# Redesigning a nanobody against a Vibrio CSD domain-containing protein

The target was a CSD domain-containing protein from Vibrio: MSVLGKIIDLDAKHGYGFIEDESSDDKVFFHVRDMRAYASEAHINELVEFDVEADMYGCRIALNISPTVMK

The starting nanobody, numbered sequentially rather than by an antibody scheme: QVQLVESGGGLVQAGGSLRLSCAASGFTDSIFRVAWFRRAPGKEREFVAAIFWRFGNSFYTDSVKGRFTISRDHAKNTVSLQMNSLRPEDTAVYYCAAQVDFEGINPEFDYWGQGTRVTVSA

Computed backbone of the complex, before any changes:
Amino acid sequence: MSVLGKIIDLDAKHGYGFIEDESSDDKVFFHVRDMRAYASEAHINELVEFDVEADMYGCRIALNISPTVMK
Amino acid sequence: QVQLVESGGGLVQAGGSLRLSCAASGFTDSIFRVAWFRRAPGKEREFVAAIFWRFGNSFYTDSVKGRFTISRDHAKNTVSLQMNSLRPEDTAVYYCAAQVDFEGINPEFDYWGQGTRVTVSA
Repeated sequence: MSVLGKIIDLDAKHGYGFIEDESSDDKVFFHVRDMRAYASEAHINELVEFDVEADMYGCRIALNISPTVMK
Repeated sequence: QVQLVESGGGLVQAGGSLRLSCAASGFTDSIFRVAWFRRAPGKEREFVAAIFWRFGNSFYTDSVKGRFTISRDHAKNTVSLQMNSLRPEDTAVYYCAAQVDFEGINPEFDYWGQGTRVTVSA
């Protein structure tokens, strides 16, 4: 099920950051390689739609990330 | 080419506290996450806690939540594990480990310290 959020942390050099999940106060990790479109255009405050999975240590990871205009 | 050195282990009574430290050197800019693992006598190594090097987000195994706090100090290139309300079951050799790149949902830690021993007496 898709989740909505906003990119709040971005390390462009290393290609990863965190998304603020609209449905909770928890941050979701993302890597630019999991963006479905132009990963080089990732920026702070970008609104995104994504799926969530947890890694084996419980870190929530965003997958299938797409830009969105929905709020 | 990341070197990790743990310190701070020792003997402590149940209910007490210890603070472990992990000093990182080498290509520390490449570090993605640092984690603490532990191995009790006769058991396999288990995950304790992890922290994202750059953003400071932290994660804990259920048995240590609320008792242990992982933190990092970028200026000193160190990661610490504050262990409170210690129990005899926390007795183990504690290892610091570093992951240098994102590897999806099944990550491996490429660099390991030699470990520091923690003994919690009843």

Every structure and binding outcome here came from prediction, and nothing was measured.

1. The first mutant, F32L in the binder's CDR1, came out ahead in the prediction and became the reference, the design to beat. Leucine rested against the target's Y16 and F29, just as phenylalanine had, so an aromatic ring seemed unnecessary there. Elsewhere, binder P107 gained contact with target D55, and binder F55 lost contact with target G17. These small shifts did not clearly explain the gain.

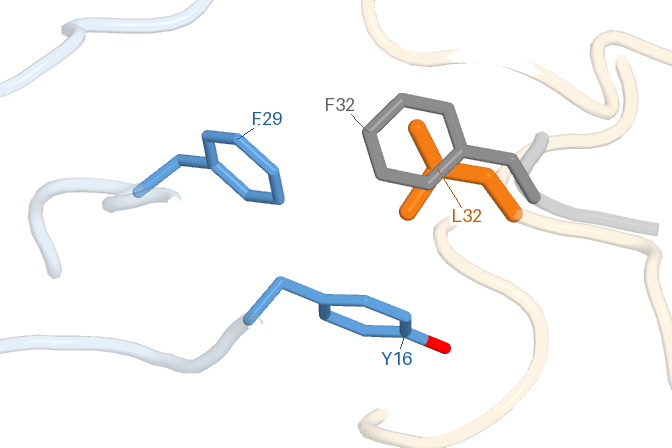
F32L beside target Y16 and F29, with the old side chain in gray, the new one in orange and target residues in blue. In every panel, a dashed line is a polar contact in that particular model; the text goes by what most predictions agree on, which may be fewer bonds.

2. With L32V/F55Y, the modelled interface deteriorated, and neither change was kept. The shorter valine reached target F29 but no longer Y16. In CDR2, the tyrosine at 55 held on to target D9 and F18 but exchanged L10, D11 and Y16 for I8 and K27. Its added hydroxyl may have displaced the ring, though either change could have caused the decline.

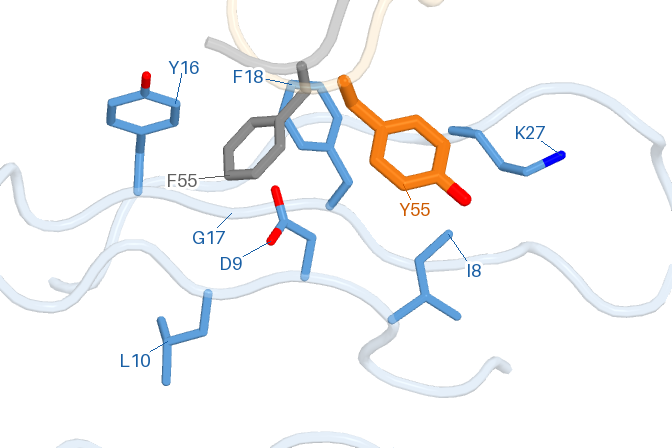
F55Y among target I8, D9, L10, Y16, G17, F18 and K27.

3. G104D/F109H, both in CDR3, had a negative predicted effect and was dropped. Binder G104 had only grazed the target, and aspartate found no lasting partner. Binder F109 had lain against target Y57, a contact the more polar histidine did not maintain. Other binder residues picked up Y57, but binder F102 lost its contact with target H31 and its backbone hydrogen bond to target R33, suggesting a wider disturbance of the loop.

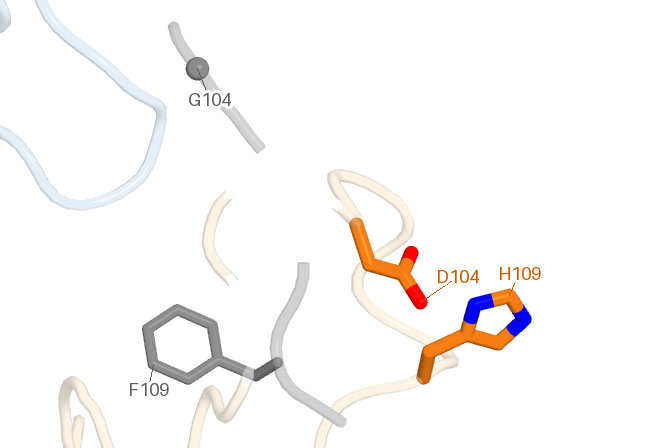
G104D/F109H, with the old binder laid onto the new pose and no target residue near enough to draw.

4. F52L/F102L fell behind the reference in the prediction. In CDR2, leucine at 52 retained target F18 and C59 but lost F29. In CDR3, leucine at 102 touched only target F29, whereas phenylalanine had also reached H31, R33 and I61. The smaller side chains probably covered this aromatic surface less well, but their separate costs could not be told apart.

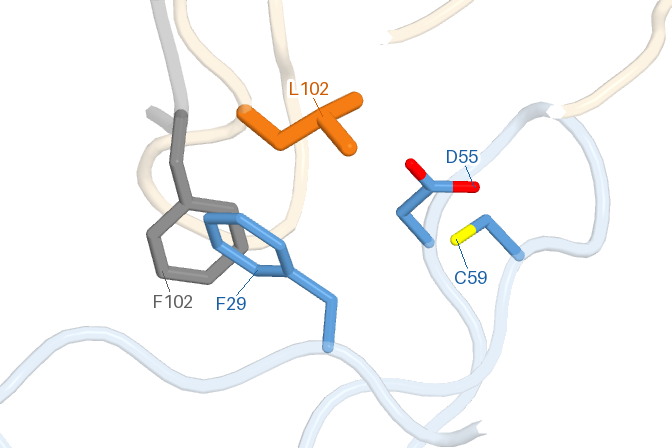
F102L near target F29, D55 and C59, with the old binder laid onto the new pose.

5. The predicted effect of R33N/F55H was strongly negative, so the reference stood. Binder R33 had formed a salt bridge with target D55, while binder F55 had nestled among target D9, L10, D11, Y16 and F18. The mutant could not be placed reliably on the target, leaving no new contacts to interpret. Removing a charge pair and a hydrophobic anchor together was plausibly too much.

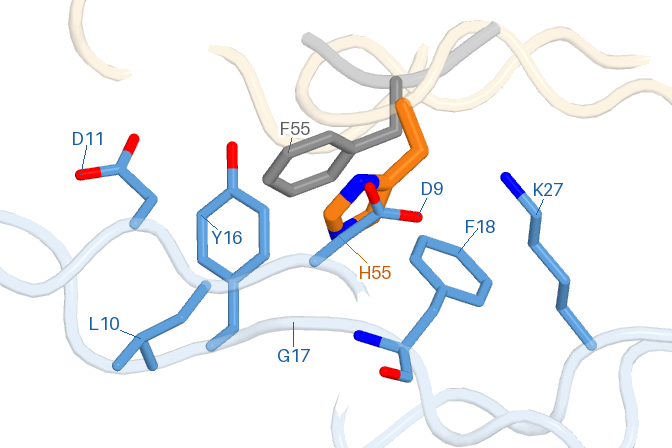
F55H laid onto the earlier design's pose, among target residues including D9, L10, D11, Y16 and F18.

6. D29Y in CDR1 left the prediction about level and was not adopted. The binder's aspartate had made a salt bridge with target K13 and a hydrogen bond to H14. Tyrosine made only a backbone hydrogen bond to H14, so the charge pair appeared dispensable in this setting.

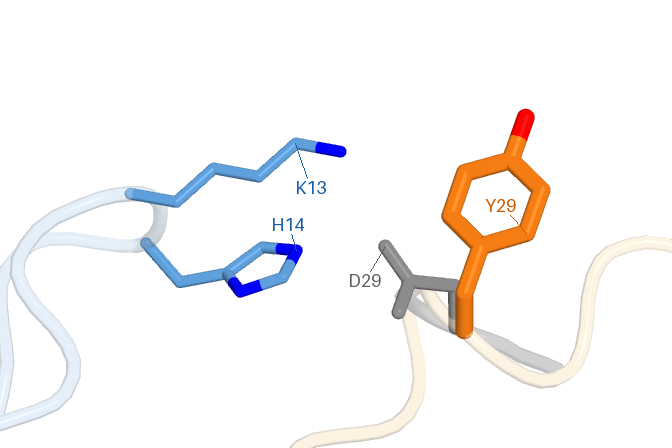
D29Y beside target K13 and H14.

7. The modelled interface deteriorated with F52V/N106V, and the pair was discarded. Binder F52 had spanned target F18, F29 and C59, but the short, branched valine reached only F18. Position 106 in CDR3 merely brushed target M56 before and after. That made the lost ring at 52 the likelier cause, although it was not tested alone.

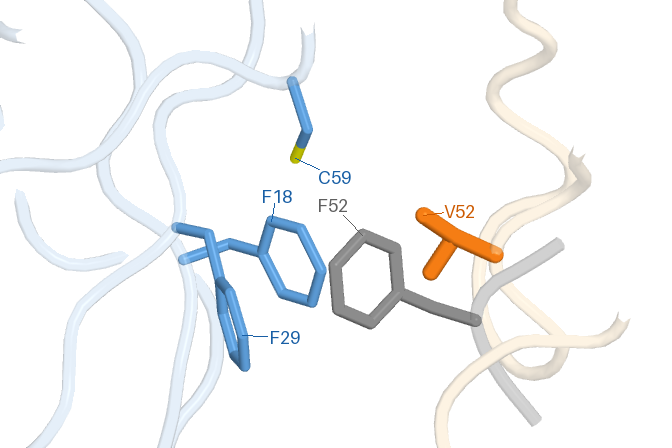
F52V with target F18, F29 and C59.

8. N57S in CDR2 made no appreciable difference to the prediction, and the reference kept its asparagine. Both small polar side chains sat against target F18, and no other contact changed. Nothing there seemed to depend on the amide group.

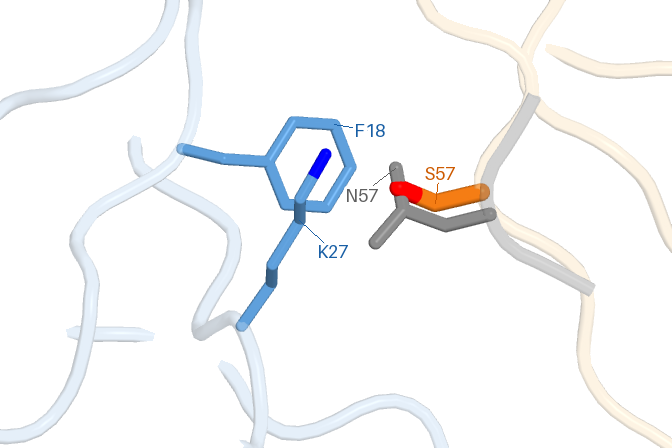
N57S next to target F18 and K27.

9. F102W came out roughly even in the prediction and was not carried forward. Tryptophan preserved the contacts with target F29, H31 and I61. It gave up the packing and backbone hydrogen bond at target R33 and formed a hydrogen bond to D34 instead. There appeared to be room for a larger ring, with gains and losses perhaps cancelling.

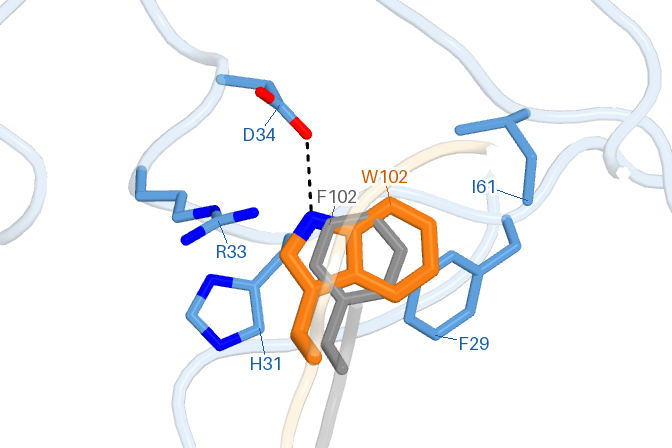
F102W among target F29, H31, R33, D34 and I61.

10. R54K/F102Y improved the modelled interface and became the new reference. In CDR2, lysine kept the salt bridge that arginine had made with target D11 and also packed against that residue. Tyrosine at 102 retained all of phenylalanine's contacts and added both packing and a hydrogen bond with target D34. A hydroxyl suits a neighboring carboxylate, but either change might have supplied the benefit.

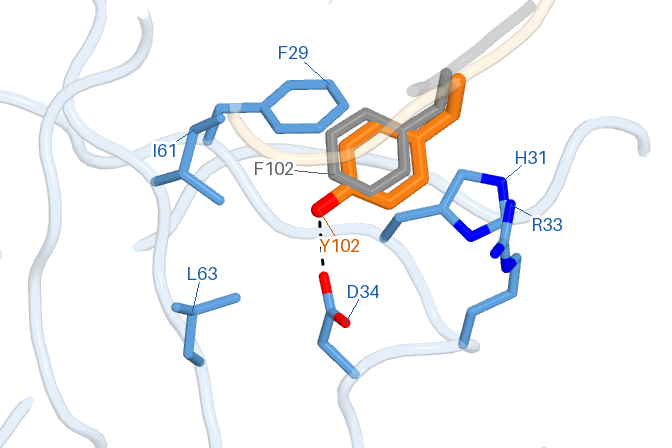
F102Y surrounded by target F29, H31, R33, D34, I61 and L63.

11. For F52Y/Y102S the predicted effect was negative, and the reference was retained. Tyrosine at 52 stayed on target F18 and F29 but lost C59. Serine at 102 touched target F29 and hydrogen-bonded to R33, yet no longer reached H31, D34 or I61. The cost could have come from that reduced coverage, from a hydroxyl in the largely nonpolar surroundings of position 52, or from both.

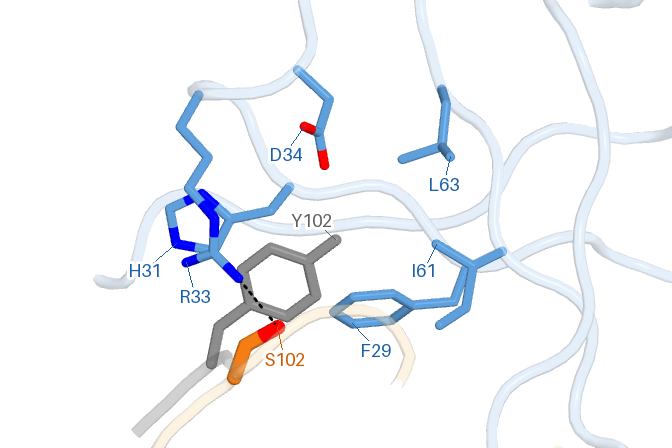
Y102S with target F29, H31, R33, D34, I61 and L63.

12. N57I was essentially neutral in the prediction and was set aside. Isoleucine kept the contact with target F18 and extended to K27, whose long hydrocarbon stem can accommodate a nonpolar neighbor. The additional contact brought no clear advantage.

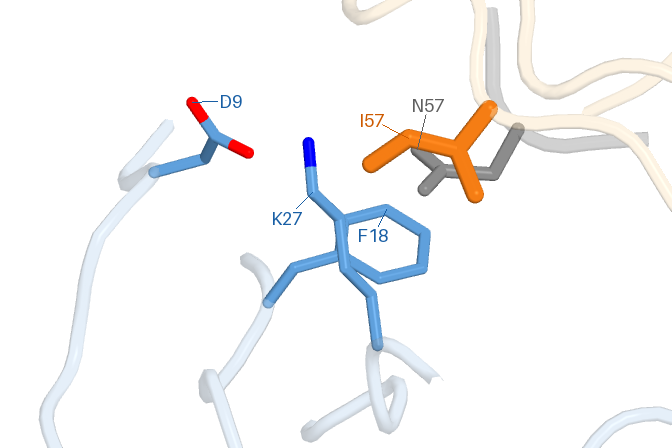
N57I near target D9, F18 and K27.

13. N57V/Y102R came out ahead in the prediction and took over as the reference. Valine lay against target F18 and K27, as isoleucine had. Arginine at 102 lost all of tyrosine's contacts and settled on no replacement. Elsewhere, binder D29 gained packing and a backbone hydrogen bond with target H14, and binder F59 met target Y57. Binder L32 left target F29, and binder I105 lost its links to target D55 and M56. The contacts did not explain the improvement, and neither change could be credited alone.

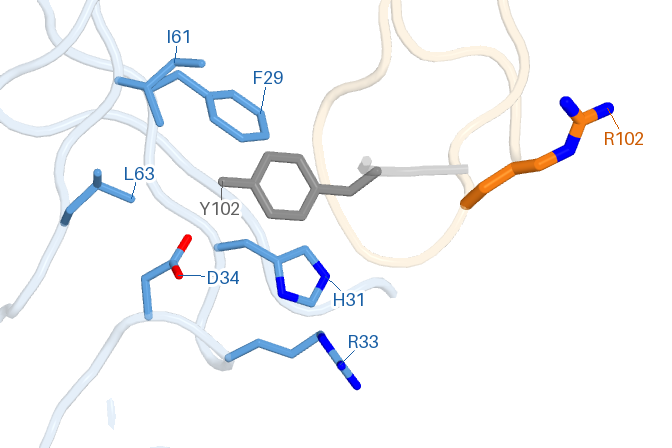
Y102R shown with target F29, H31, R33, D34, I61 and L63.

14. With F55G, the modelled interface deteriorated sharply, and the change was rejected. The phenyl ring had covered target D9, L10, D11, Y16 and F18, whereas glycine only skimmed D9 and F18. Neighboring binder K54 also lost its salt bridge to target D11. As a single change, this was the clearest evidence that F55 anchored CDR2, although glycine's flexibility may have added to the damage.

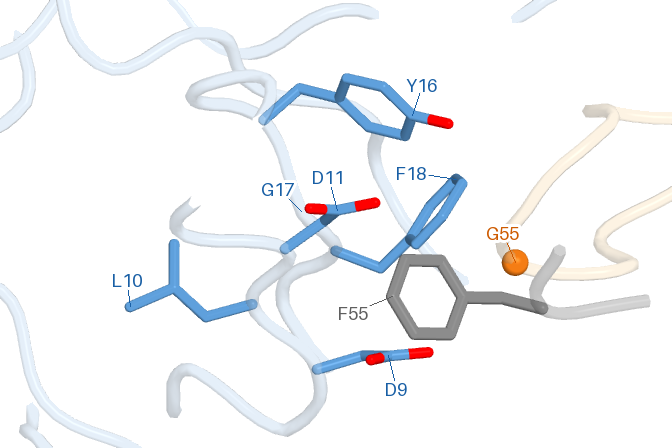
F55G with target D9, L10, D11, Y16, G17 and F18.

15. F52Y/F55L landed far behind the reference in the prediction. This time tyrosine at 52 maintained the contacts with target F18, F29 and C59. Leucine at 55 kept target D11, Y16 and F18 but lost D9 and L10, and binder K54 again parted from target D11. The pattern suggested that hydrophobicity could not substitute for the broad, flat ring at 55, though F52Y may have contributed.

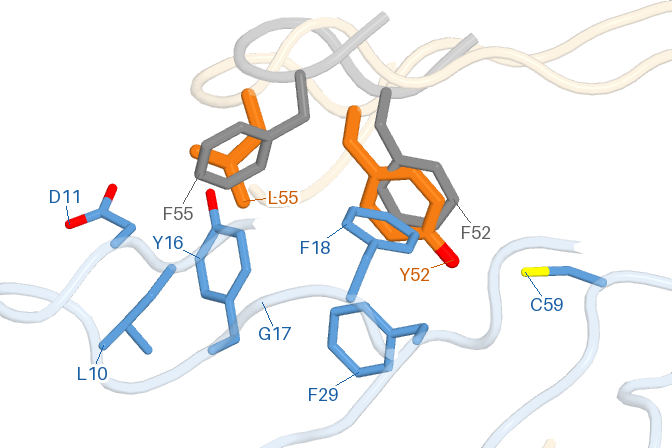
F52Y/F55L among target L10, D11, Y16, G17, F18, F29 and C59.

16. D29N/L32A had a large negative predicted effect and was not kept. Binder D29 had engaged target K13 and H14, and binder L32 had leaned on target Y16. Neither replacement held a persistent contact. Since D29Y had shed the salt bridge without penalty, lost charge alone seemed an unlikely explanation. Shrinking residue 32, or releasing both CDR1 contact points at once, was more plausible.

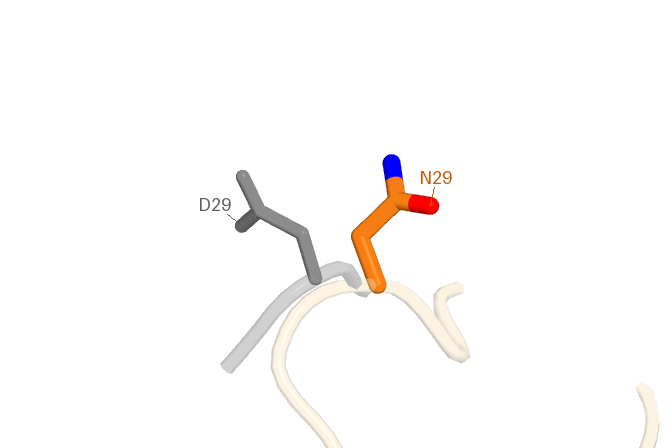
D29N, with the old binder laid onto the new pose and no target residue within drawing range.

17. R33G/F55D came out far behind in the prediction, leaving the reference unchanged. No dependable bound arrangement emerged. Glycine removed the binder arginine that had paired with target D55, and in the earlier pose the new aspartate would have faced the target's acidic D9 and D11. Charge repulsion may therefore have compounded the loss of the ring and the salt bridge.

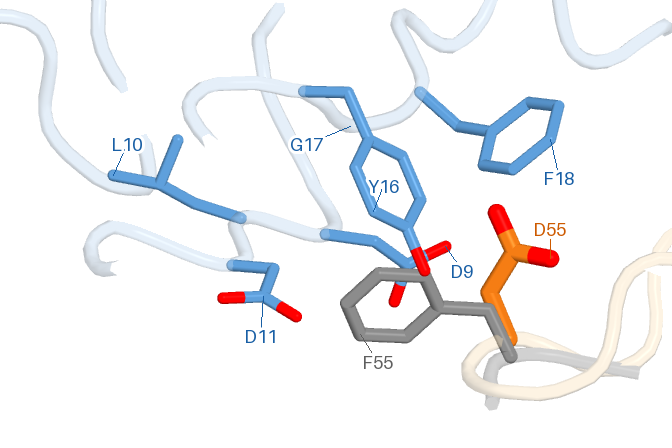
F55D laid onto the earlier design's pose, with target D9, L10, D11, Y16, G17 and F18.

The best design was mutant 13, which carried F32L/R54K/N57V/F102R relative to the start. It came out far ahead of the starting nanobody in the prediction, with a confidently modelled interface.

Its sequence: QVQLVESGGGLVQAGGSLRLSCAASGFTDSILRVAWFRRAPGKEREFVAAIFWKFGVSFYTDSVKGRFTISRDHAKNTVSLQMNSLRPEDTAVYYCAAQVDREGINPEFDYWGQGTRVTVSA

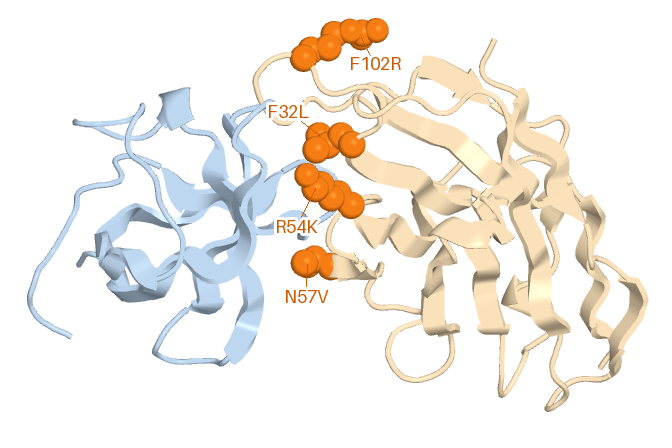
The whole final complex, with the target in pale blue, the binder in pale orange and the side chains that differ from the start as orange spheres.

Against this target, the predictions favored phenylalanines at binder positions 52 and 55, covering the aromatic patch of target Y16, F18 and F29. Every mutant that replaced either one fell behind, although only F55 was changed alone. Leucine suited binder position 32, beside target Y16. A second hydrophobic group, made of binder F59, F109 and the framework residues F37 and F47, gathered around target Y57. Nearby, binder I105 lay against target F29, C59 and I61, and binder P107 against target M56.

Around that core, the favored design paired opposite charges: binder D29 with target K13, binder R33 with target D55, binder K54 with target D11, and binder E103 with target R33. The first pair appeared optional, and the others were never tested in isolation. Binder position 57 accepted small polar or branched nonpolar residues, and position 102 accepted phenylalanine, tryptophan, tyrosine or arginine despite their differing contacts.

The predictions argued most strongly against a small, polar or acidic residue at binder position 55. On the evidence of paired changes, they also discouraged replacing binder F52, shortening L32, removing R33 and introducing G104D/F109H into CDR3.